# Engineering a nanobody against a DUF427 protein

The target was a DUF427 domain-containing protein from an Acidimicrobiales bacterium.

Target sequence: MATPEWLQRARDQWTYTGATRPPFAIDPGADQESVWDYPRPPAVVPDTRLVEVRGPTGLIASTTASVRVMETSLPPSFYLPPNSIEEDALVIDGHRSHCEWKGEAEYLRLPGGSEVVGWRYPRPYDLFADYAGWVSFYPDRVDCSVAGEKVRPQNSHFYGGWITSELVGPFKGDPGVPSL

Starting nanobody, numbered sequentially along the chain: QVQLVESGGGLVQAGGSLRLSCAASGRSLISYNMGWFRQAQGKEREFVATISPIYGSTYYTNSVKGRFTISRDDATNTVYLQMNSLKPEDTAIYYCAATRNFRANQELPESRIAYWGQGTQVTVSS

Structure prediction before any mutation:
């Protein structure tokens, strides 16, 4: 699917796109990355570390073939291949939303529960086309880990970015971070 | 622990070609900016080239543009530097480097390099 023209015009007005780090950004250490160095439009980068997602009844997903979606100001979300999700671990919730880069999201919940724990894009725009149906999770609602490190959630219910010790911010949604 | 091991250096005549390899072990560097630096006798180490995991973007110092090509093979955890049209001023020890700094269209900041190789000598005779 081609990028809508209104989205293209919005892109032309961004202040930060990964080329220049804002003055409030924290300098990363040698083995860390700044989320302010990530591009706009977002990049999709493979990750071969073990990613595990666990719910109250056990494993939901496990893979070494995830991708990170990396966008200026945001901790990456990890997206897991559909074949890494345990059979019957997730059911479709009725709600939908729209991401300007990826398209319309479907939300997913645990069977027998009402809380949304993850999402996917079944018909994504071109940027995310190879990852149709791949699933990401909210780290404040299920236990997510990367290479054994527990993932911390963003300070915003809207964003499901995965914060680990490899990242420095401040992150979009943190107190005092300008809406950019 | 992470080790970067360069190979492929040697003596080559001006106008010739050489391919450097950098094999990484200890962890996958698929999410790292990989690069090459070089240090000529009596000079400070200087940036040569980088390849980013973000879009596969590359950036080169001006003196090597059009002659050197950096590439990566993430399946074998290896980075390459193809050096063509070599000149005597390319003579140096070449170092592989890895960092999580992702800023586009610029040199890798030497102060933020997480891992260095031991270096491989390239000597270009006239």
């Amino acid at each position: 699917m081609a990028t809508p023209e209104w989205l293209q015009r919005a892109r032309d007005q961004w202040t930060y796109t990964g080329a220049t780090r804002p003055p409030f950004a924290i300098d990363p250490g040698a083995d860390q990355e700044s989320v302010w160095d990530y591009p706009r439009p977002p990049a999709v980068v493979p990750d071969t570390r073990l990613v595990e997602v666990r719910g109250p009844t056990g494993l939901i997903a496990s893979t070494t073939a995830s991708v990170r979606v990396m966008e200026t100001s945001l901790p990456p979300s990890f997206y897991l291949p559909p074949n890494s999700i345990e059979e019957d671990a997730l059911v479709i919730d009725g709600h939908r939303s729209h991401c300007e880069w990826k398209g319309e999201a479907e939300y997913l919940r645990l069977p027998g529960g009402s809380e949304v724990v993850g999402w996917r894009y079944p018909r994504p725009y071109d940027l995310f086309a190879d990852y149709a149906g791949w699933v990401s999770f909210y780290p404040d609602r299920v236990d997510c880990s990367v290479a054994g490190e527990k993932v911390r959630p963003q300070n915003s219910h809207f964003y499901g970015g995965w914060i680990t010790s490899e990242l420095v911010g401040p992150f979009k949604g943190d107190p005092g971070v300008p809406s950019l | 622990q992470v080790q970067l091991v360069e190979s492929g250096g040697g003596l080559v005549q001006a106008g010739g070609s050489l391919r450097l390899s950098c094999a990484a072990s200890g962890r996958s560097l698929i999410s790292y900016n990989m690069g090459w630096f070089r240090q000529a006798q009596g000079k400070e180490r200087e940036f040569v080239a980088t390849i980013s995991p973000i879009y596969g973007s590359t950036y080169y110092t001006n003196s090597v543009k059009g002659r050197f090509t950096i590439s990566r093979d993430d399946a074998t955890n290896t980075v390459y530097l193809q050096m063509n049209s070599l000149k005597p001023e390319d003579t140096a020890i070449y170092y592989c480097a890895a960092t999580r700094n992702f800023r586009a269209n610029q040199e890798l900041p030497e102060s933020r390099i997480a891992y260095w190789g031991q270096g491989t000598q390239v000597t270009v005779s006239s």

All structures and binding outcomes here are computed predictions, with no experimental measurements behind them.

## The CDR1 and CDR2 contacts

Round 1 made the swap S31K in the binder's CDR1, and predicted binding was much weaker. The serine had only grazed target V45, P46, D47 and R68, and with lysine the nanobody could not be placed reliably. A long, positive side chain may have fitted poorly beside target R68.

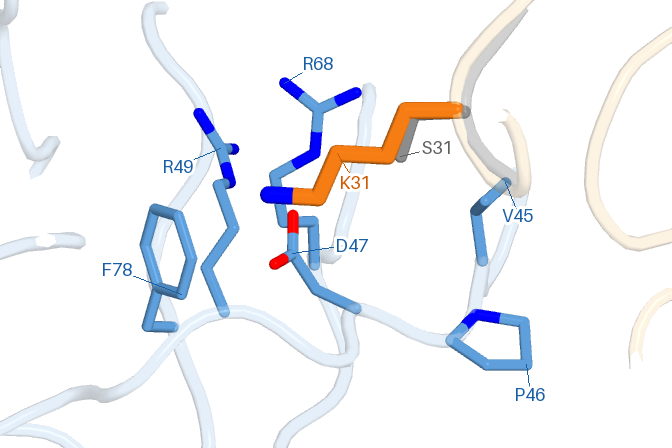
S31K laid onto the earlier pose near target V45, P46, D47 and R68, with the old side chain gray, the new one orange and target residues blue. Only one of the repeated predictions is pictured each time, with dashes for its possible hydrogen bonds; the text goes by what most predictions agree on, which may be fewer bonds.

Round 2 combined S31W with R112K in CDR3, and the modelled interaction became far weaker. Binder R112 had hydrogen-bonded to the backbone of target P28, but the variant gave no dependable complex to compare. Crowding at binder position 31 would fit both rounds, although this round could not separate the two swaps.

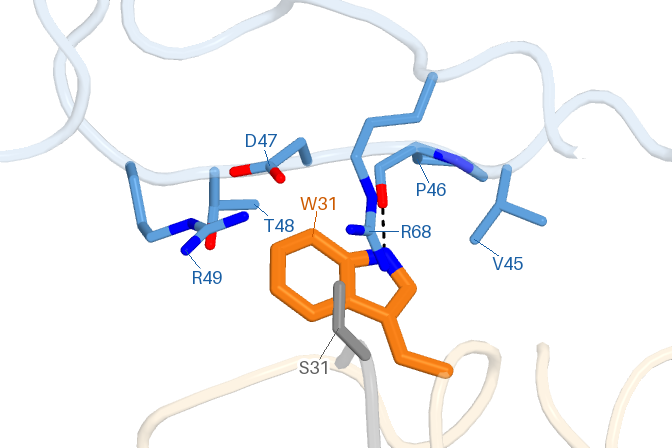
S31W beside target V45, P46, D47 and R68.

In round 3, Y55D in CDR2 was predicted to destabilize the complex. The tyrosine had rested against target A43 and hydrogen-bonded to the backbone of target P42. Aspartate, probably too short to do either, left the binding geometry uncertain. The starting design remained the current lead.

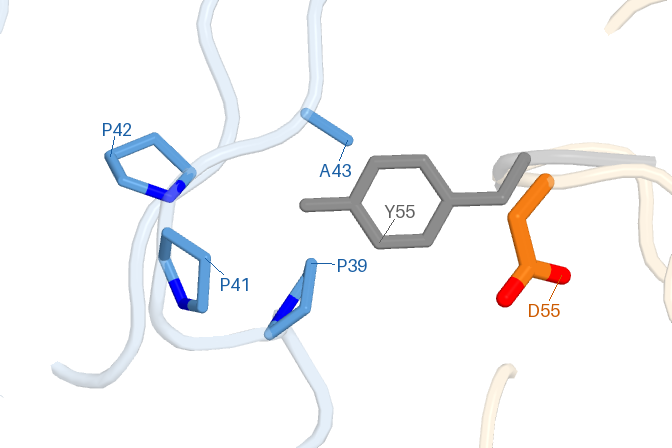
Y55D beside target P39, P41, P42 and A43.

## The periphery of CDR3

Round 4 paired Q106T with E107P, and the result was expected to be a stronger binder. Binder Q106 had just brushed target A19, E107 had no lasting contact, and neither replacement held onto the target. Elsewhere, binder A114 shifted from target A30 to D31, and binder I54 left target A43.

These contacts did not explain the gain. Proline may have stiffened the loop, or losing a negative charge may have suited an acidic surface, but neither swap was tested alone. Both were carried forward.

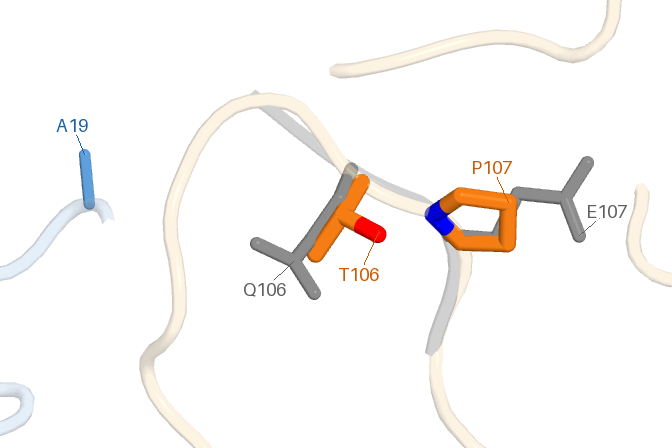
Q106T and E107P with target A19.

Round 5 tried R112K alone, and predicted binding was stronger. In the current lead, the arginine made a salt bridge with target D27 and a hydrogen bond to the backbone of target P28. Lysine kept both, so the contacts offered no clear reason for its advantage. The swap was retained, and it pointed to S31W as the likelier problem in round 2.

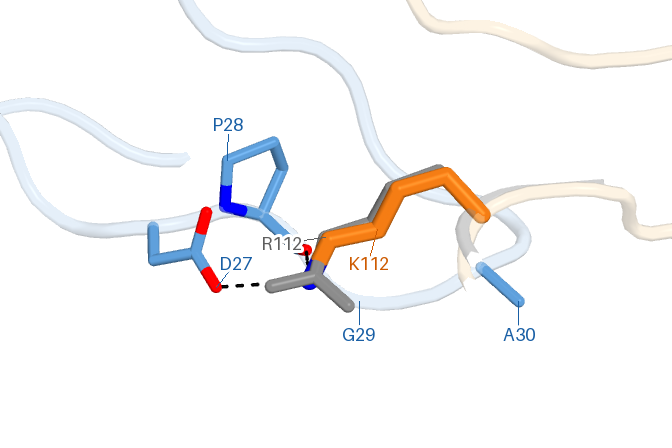
R112K beside target D27 and P28.

With A104M in round 6, the modelled interaction was essentially unchanged. The alanine had lightly touched target G18 and A19, while methionine found no steady partner for its larger nonpolar surface. Binder N101 gained a hydrogen bond to the backbone of target G29 without evident benefit, and the current lead kept its alanine.

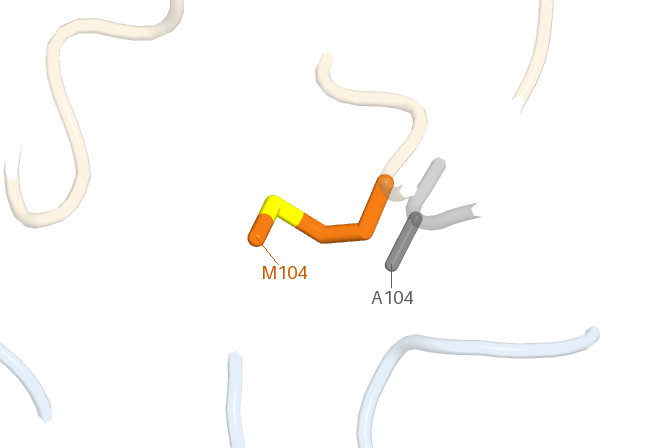
A104M, with no target residue near enough to be drawn.

## The nonpolar patch beneath CDR2 and CDR3

Round 7 introduced P53M, which was predicted to destabilize the complex severely. This CDR2 proline had made only glancing contact with target V45, yet the variant had no convincing placement. Proline restricts the backbone, so its role may have been to shape the loop carrying binder I54 and Y55.

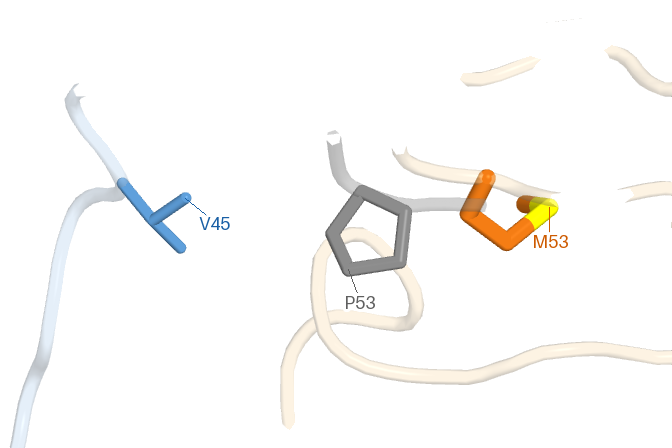
P53M beside target V45.

Y55F and F102H came together in round 8, and predicted binding was far weaker. Binder Y55 had lain against target P39 and A43 and hydrogen-bonded to the backbone at P41 and P42. Binder F102 had covered target E33, Y38 and M70. No reliable arrangement survived the swaps. Removing the tyrosine hydroxyl, placing a more polar ring on this patch, or both could have been responsible.

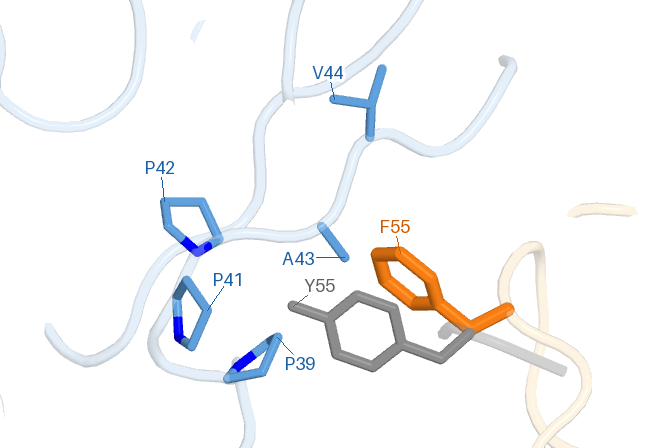
Y55F laid onto the earlier pose near target P39, P41, P42 and A43.

In round 9, F102L was predicted to stabilize the complex. Leucine still pressed against target E33 but gave up the ring's contacts with target Y38 and M70, while binder S31 gained a hydrogen bond to target R68. A smaller nonpolar side chain may have let the neighboring loops settle more favorably. This variant became the current lead.

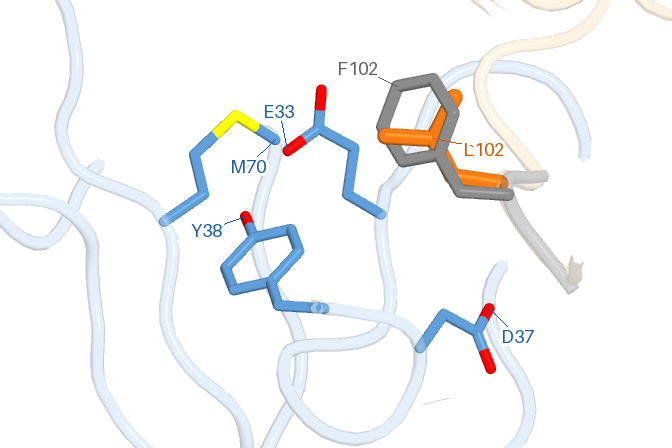
F102L among target E33, D37, Y38 and M70.

## CDR3 along the acidic loop

Round 10 tested N101Y, and the modelled interaction weakened. The asparagine had hydrogen-bonded to target R21, whereas tyrosine merely skimmed target R21, Q32 and D37. Also lost were the bond from binder S31 to target R68, the packing of binder R103 on target R21, and a backbone hydrogen bond between binder R100 and target A30. The bulky ring apparently disturbed a polar network that new packing elsewhere could not replace.

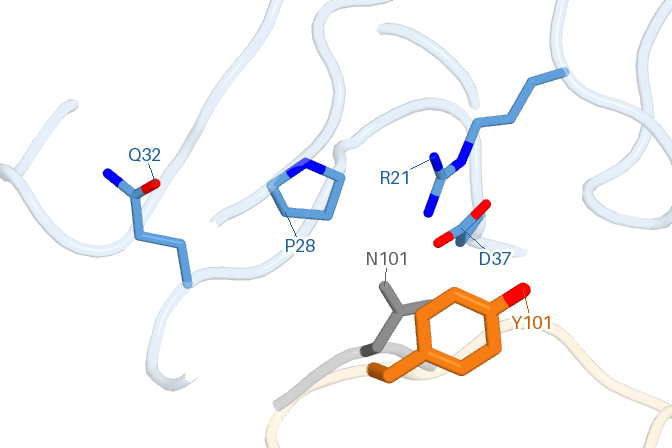
N101Y near target R21, Q32 and D37.

The K112N variant of round 11 was expected to be a weaker binder. Lysine's salt bridge to target D27 and its hydrogen bond to target P28 gave way to faint contact with target P28 and A30. Asparagine evidently lacked the necessary reach and charge.

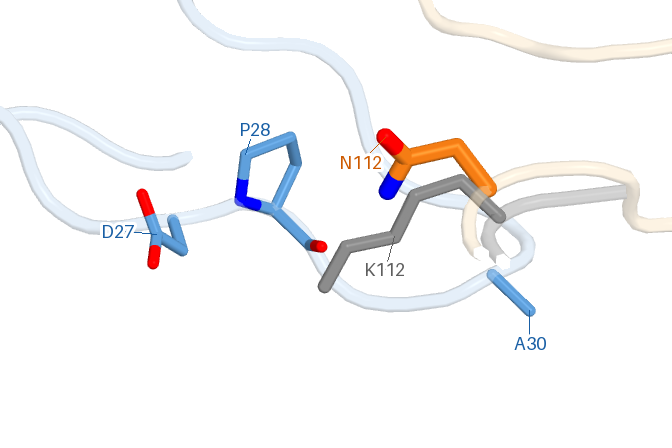
K112N near target D27, P28 and A30.

Round 12 joined T99V with I113D, and predicted binding weakened sharply. Valine resembles threonine in shape but has no hydroxyl, and the hydrogen bond from binder position 99 to the backbone of target A30 disappeared. Binder I113 had scarcely reached target A30, while the aspartate lay against target G29 and A30, bringing negative charge to an already acidic loop. The backbone bond of binder R100 was lost too, as were the contacts of binder N101 and R103 with target R21. Either swap could have done the damage.

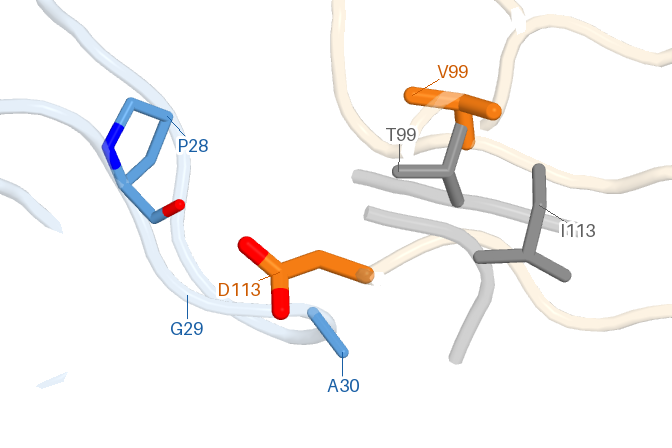
T99V and I113D beside target P28, G29 and A30.

K112M, in round 13, was predicted to destabilize the complex. Methionine lay against target P28 and G29 but made neither of lysine's polar bonds, and binder R100 again lost its backbone link to target A30. Since methionine is nearly as long as lysine, the charged tip seemed to matter more than length alone.

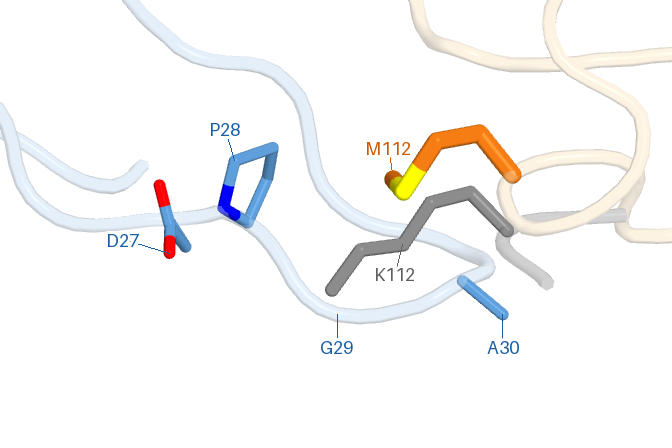
K112M beside target D27, P28 and G29.

Round 14 made the swap R100N, and the modelled interaction became much weaker. The arginine had stretched along target D31, Q32 and E33, forming salt bridges with target E33 and E166. With asparagine, no trustworthy binding mode emerged. Those attractions presumably outweighed the cost of holding a positive charge near target R49 and R68.

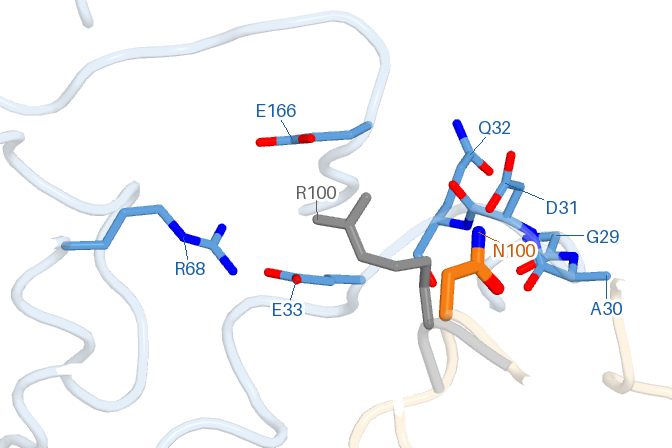
R100N laid onto the earlier pose near target D31, Q32, E33 and E166.

For K112Y with I113M in round 15, predicted binding was weaker. Tyrosine lost lysine's bonds to target D27 and P28 and only grazed target A30, while methionine made no persistent contact. Binder I54 and L102 gained packing, but the backbone bond of binder R100 was lost. The missing charge fitted rounds 11 and 13, though I113M may have contributed. The round 9 design stayed the current lead.

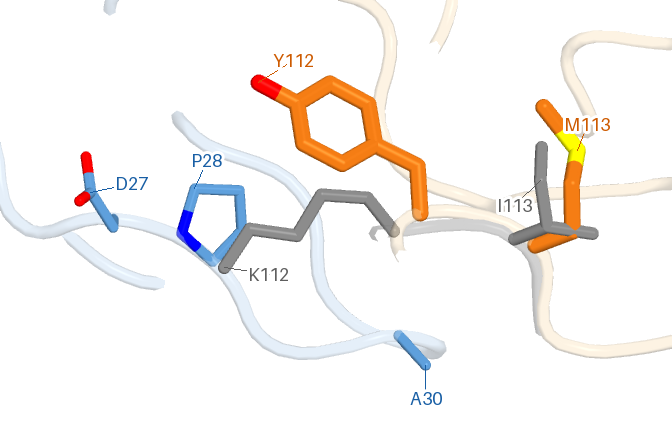
K112Y and I113M near target D27, P28 and A30.

## The tip of CDR2

Round 16 combined I54Y and I113D, giving what was expected to be a far weaker binder. Binder I54 had leaned on target P39, and binder I113 had sat at the edge of target A30. The variant could not be positioned with confidence. Its sharing I113D with round 12 cast suspicion on the aspartate, but that swap was never isolated.

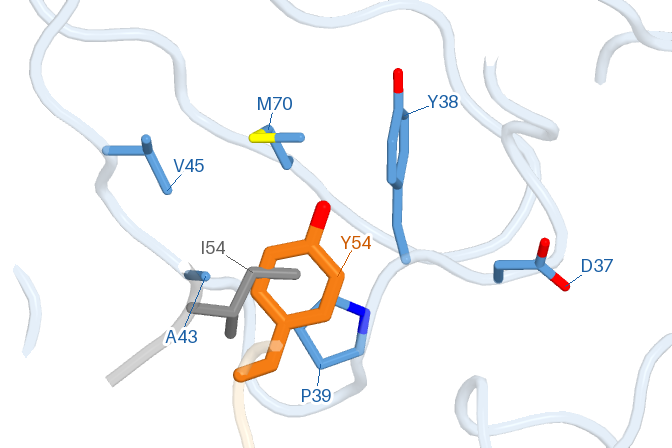
I54Y among target Y38, P39, A43, V45 and M70.

In round 17, M34A and Y55G together weakened the modelled interaction. Binder position 34, in CDR1, had no stable target contact before or after. Glycine removed the tyrosine's hydrogen bond to target P42 and its packing on target A43. Binder I54 reached target M70, and binder R27 came near the like-charged target R49. Losing the tyrosine was a plausible cause, although M34A could also have loosened the nanobody's core.

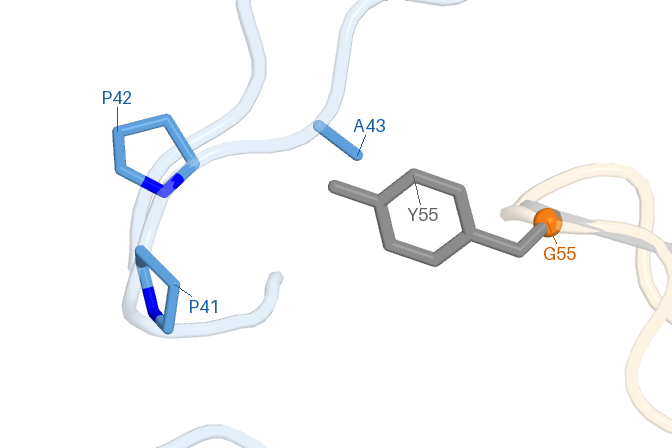
Y55G beside target P41, P42 and A43.

Round 18 tried I54F, and predicted binding stayed about the same. Where isoleucine had packed only against target P39, phenylalanine also reached target Y38, A43, V45 and M70, and the backbone of binder L102 bonded to target D37. However, binder R100 and A114 lost contacts with target A30, and binder Y115 lost its hydrogen bond to target D31. Gains on one side appeared to cancel losses on the other, and the swap was not kept.

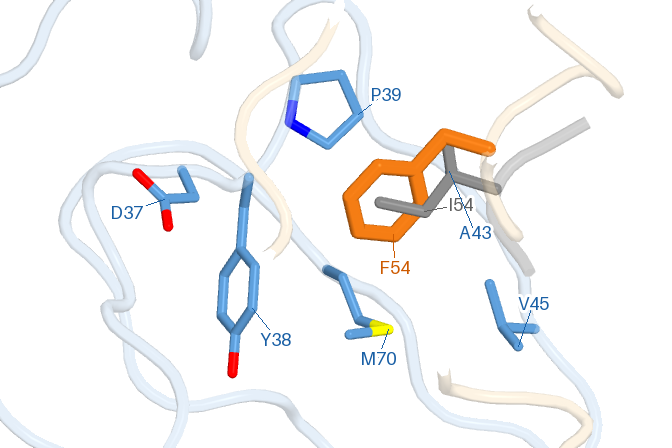
I54F among target Y38, P39, A43, V45 and M70.

## The whole interface

The best design was the round 9 lead, carrying F102L, Q106T, E107P and R112K. Its predicted binding was much stronger than that of the starting nanobody, and its interface was modelled with confidence.

Final sequence: QVQLVESGGGLVQAGGSLRLSCAASGRSLISYNMGWFRQAQGKEREFVATISPIYGSTYYTNSVKGRFTISRDDATNTVYLQMNSLKPEDTAIYYCAATRNLRANTPLPESKIAYWGQGTQVTVSS

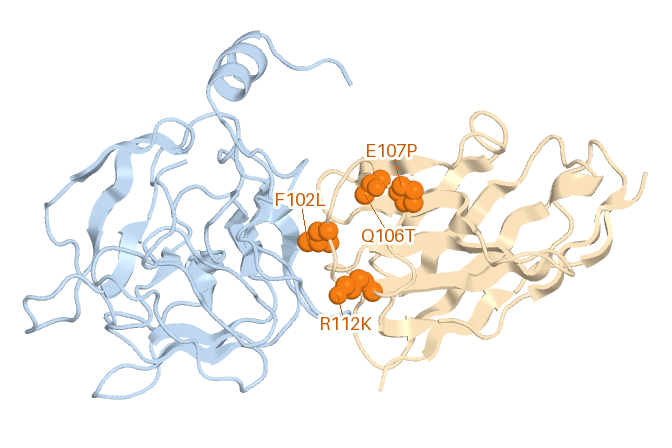
The final complex, with the target pale blue, the binder pale orange and side chains that differ from the start as orange spheres.

The predictions favored a binder that met the target's acidic loop, D27 to E33, with positive charges and hydrogen bonds. On the binder, this meant arginine at 100 and lysine at 112, supported by the small polar residues T99 and N101. Binder R27, Y32 and Y115 also engaged target D31, though none was varied.

Elsewhere on the binder, the models preferred a small serine at 31, proline at 53, tyrosine at 55, leucine over phenylalanine at 102, and the T106 and P107 pair. Position 54 accepted either isoleucine or phenylalanine. They disfavored bulk at 31 or 101, neutral replacements at 100 or 112, and possibly an acid at 113. Extra nonpolar packing brought no predicted gain when hydrogen bonds to the acidic loop were lost along the way.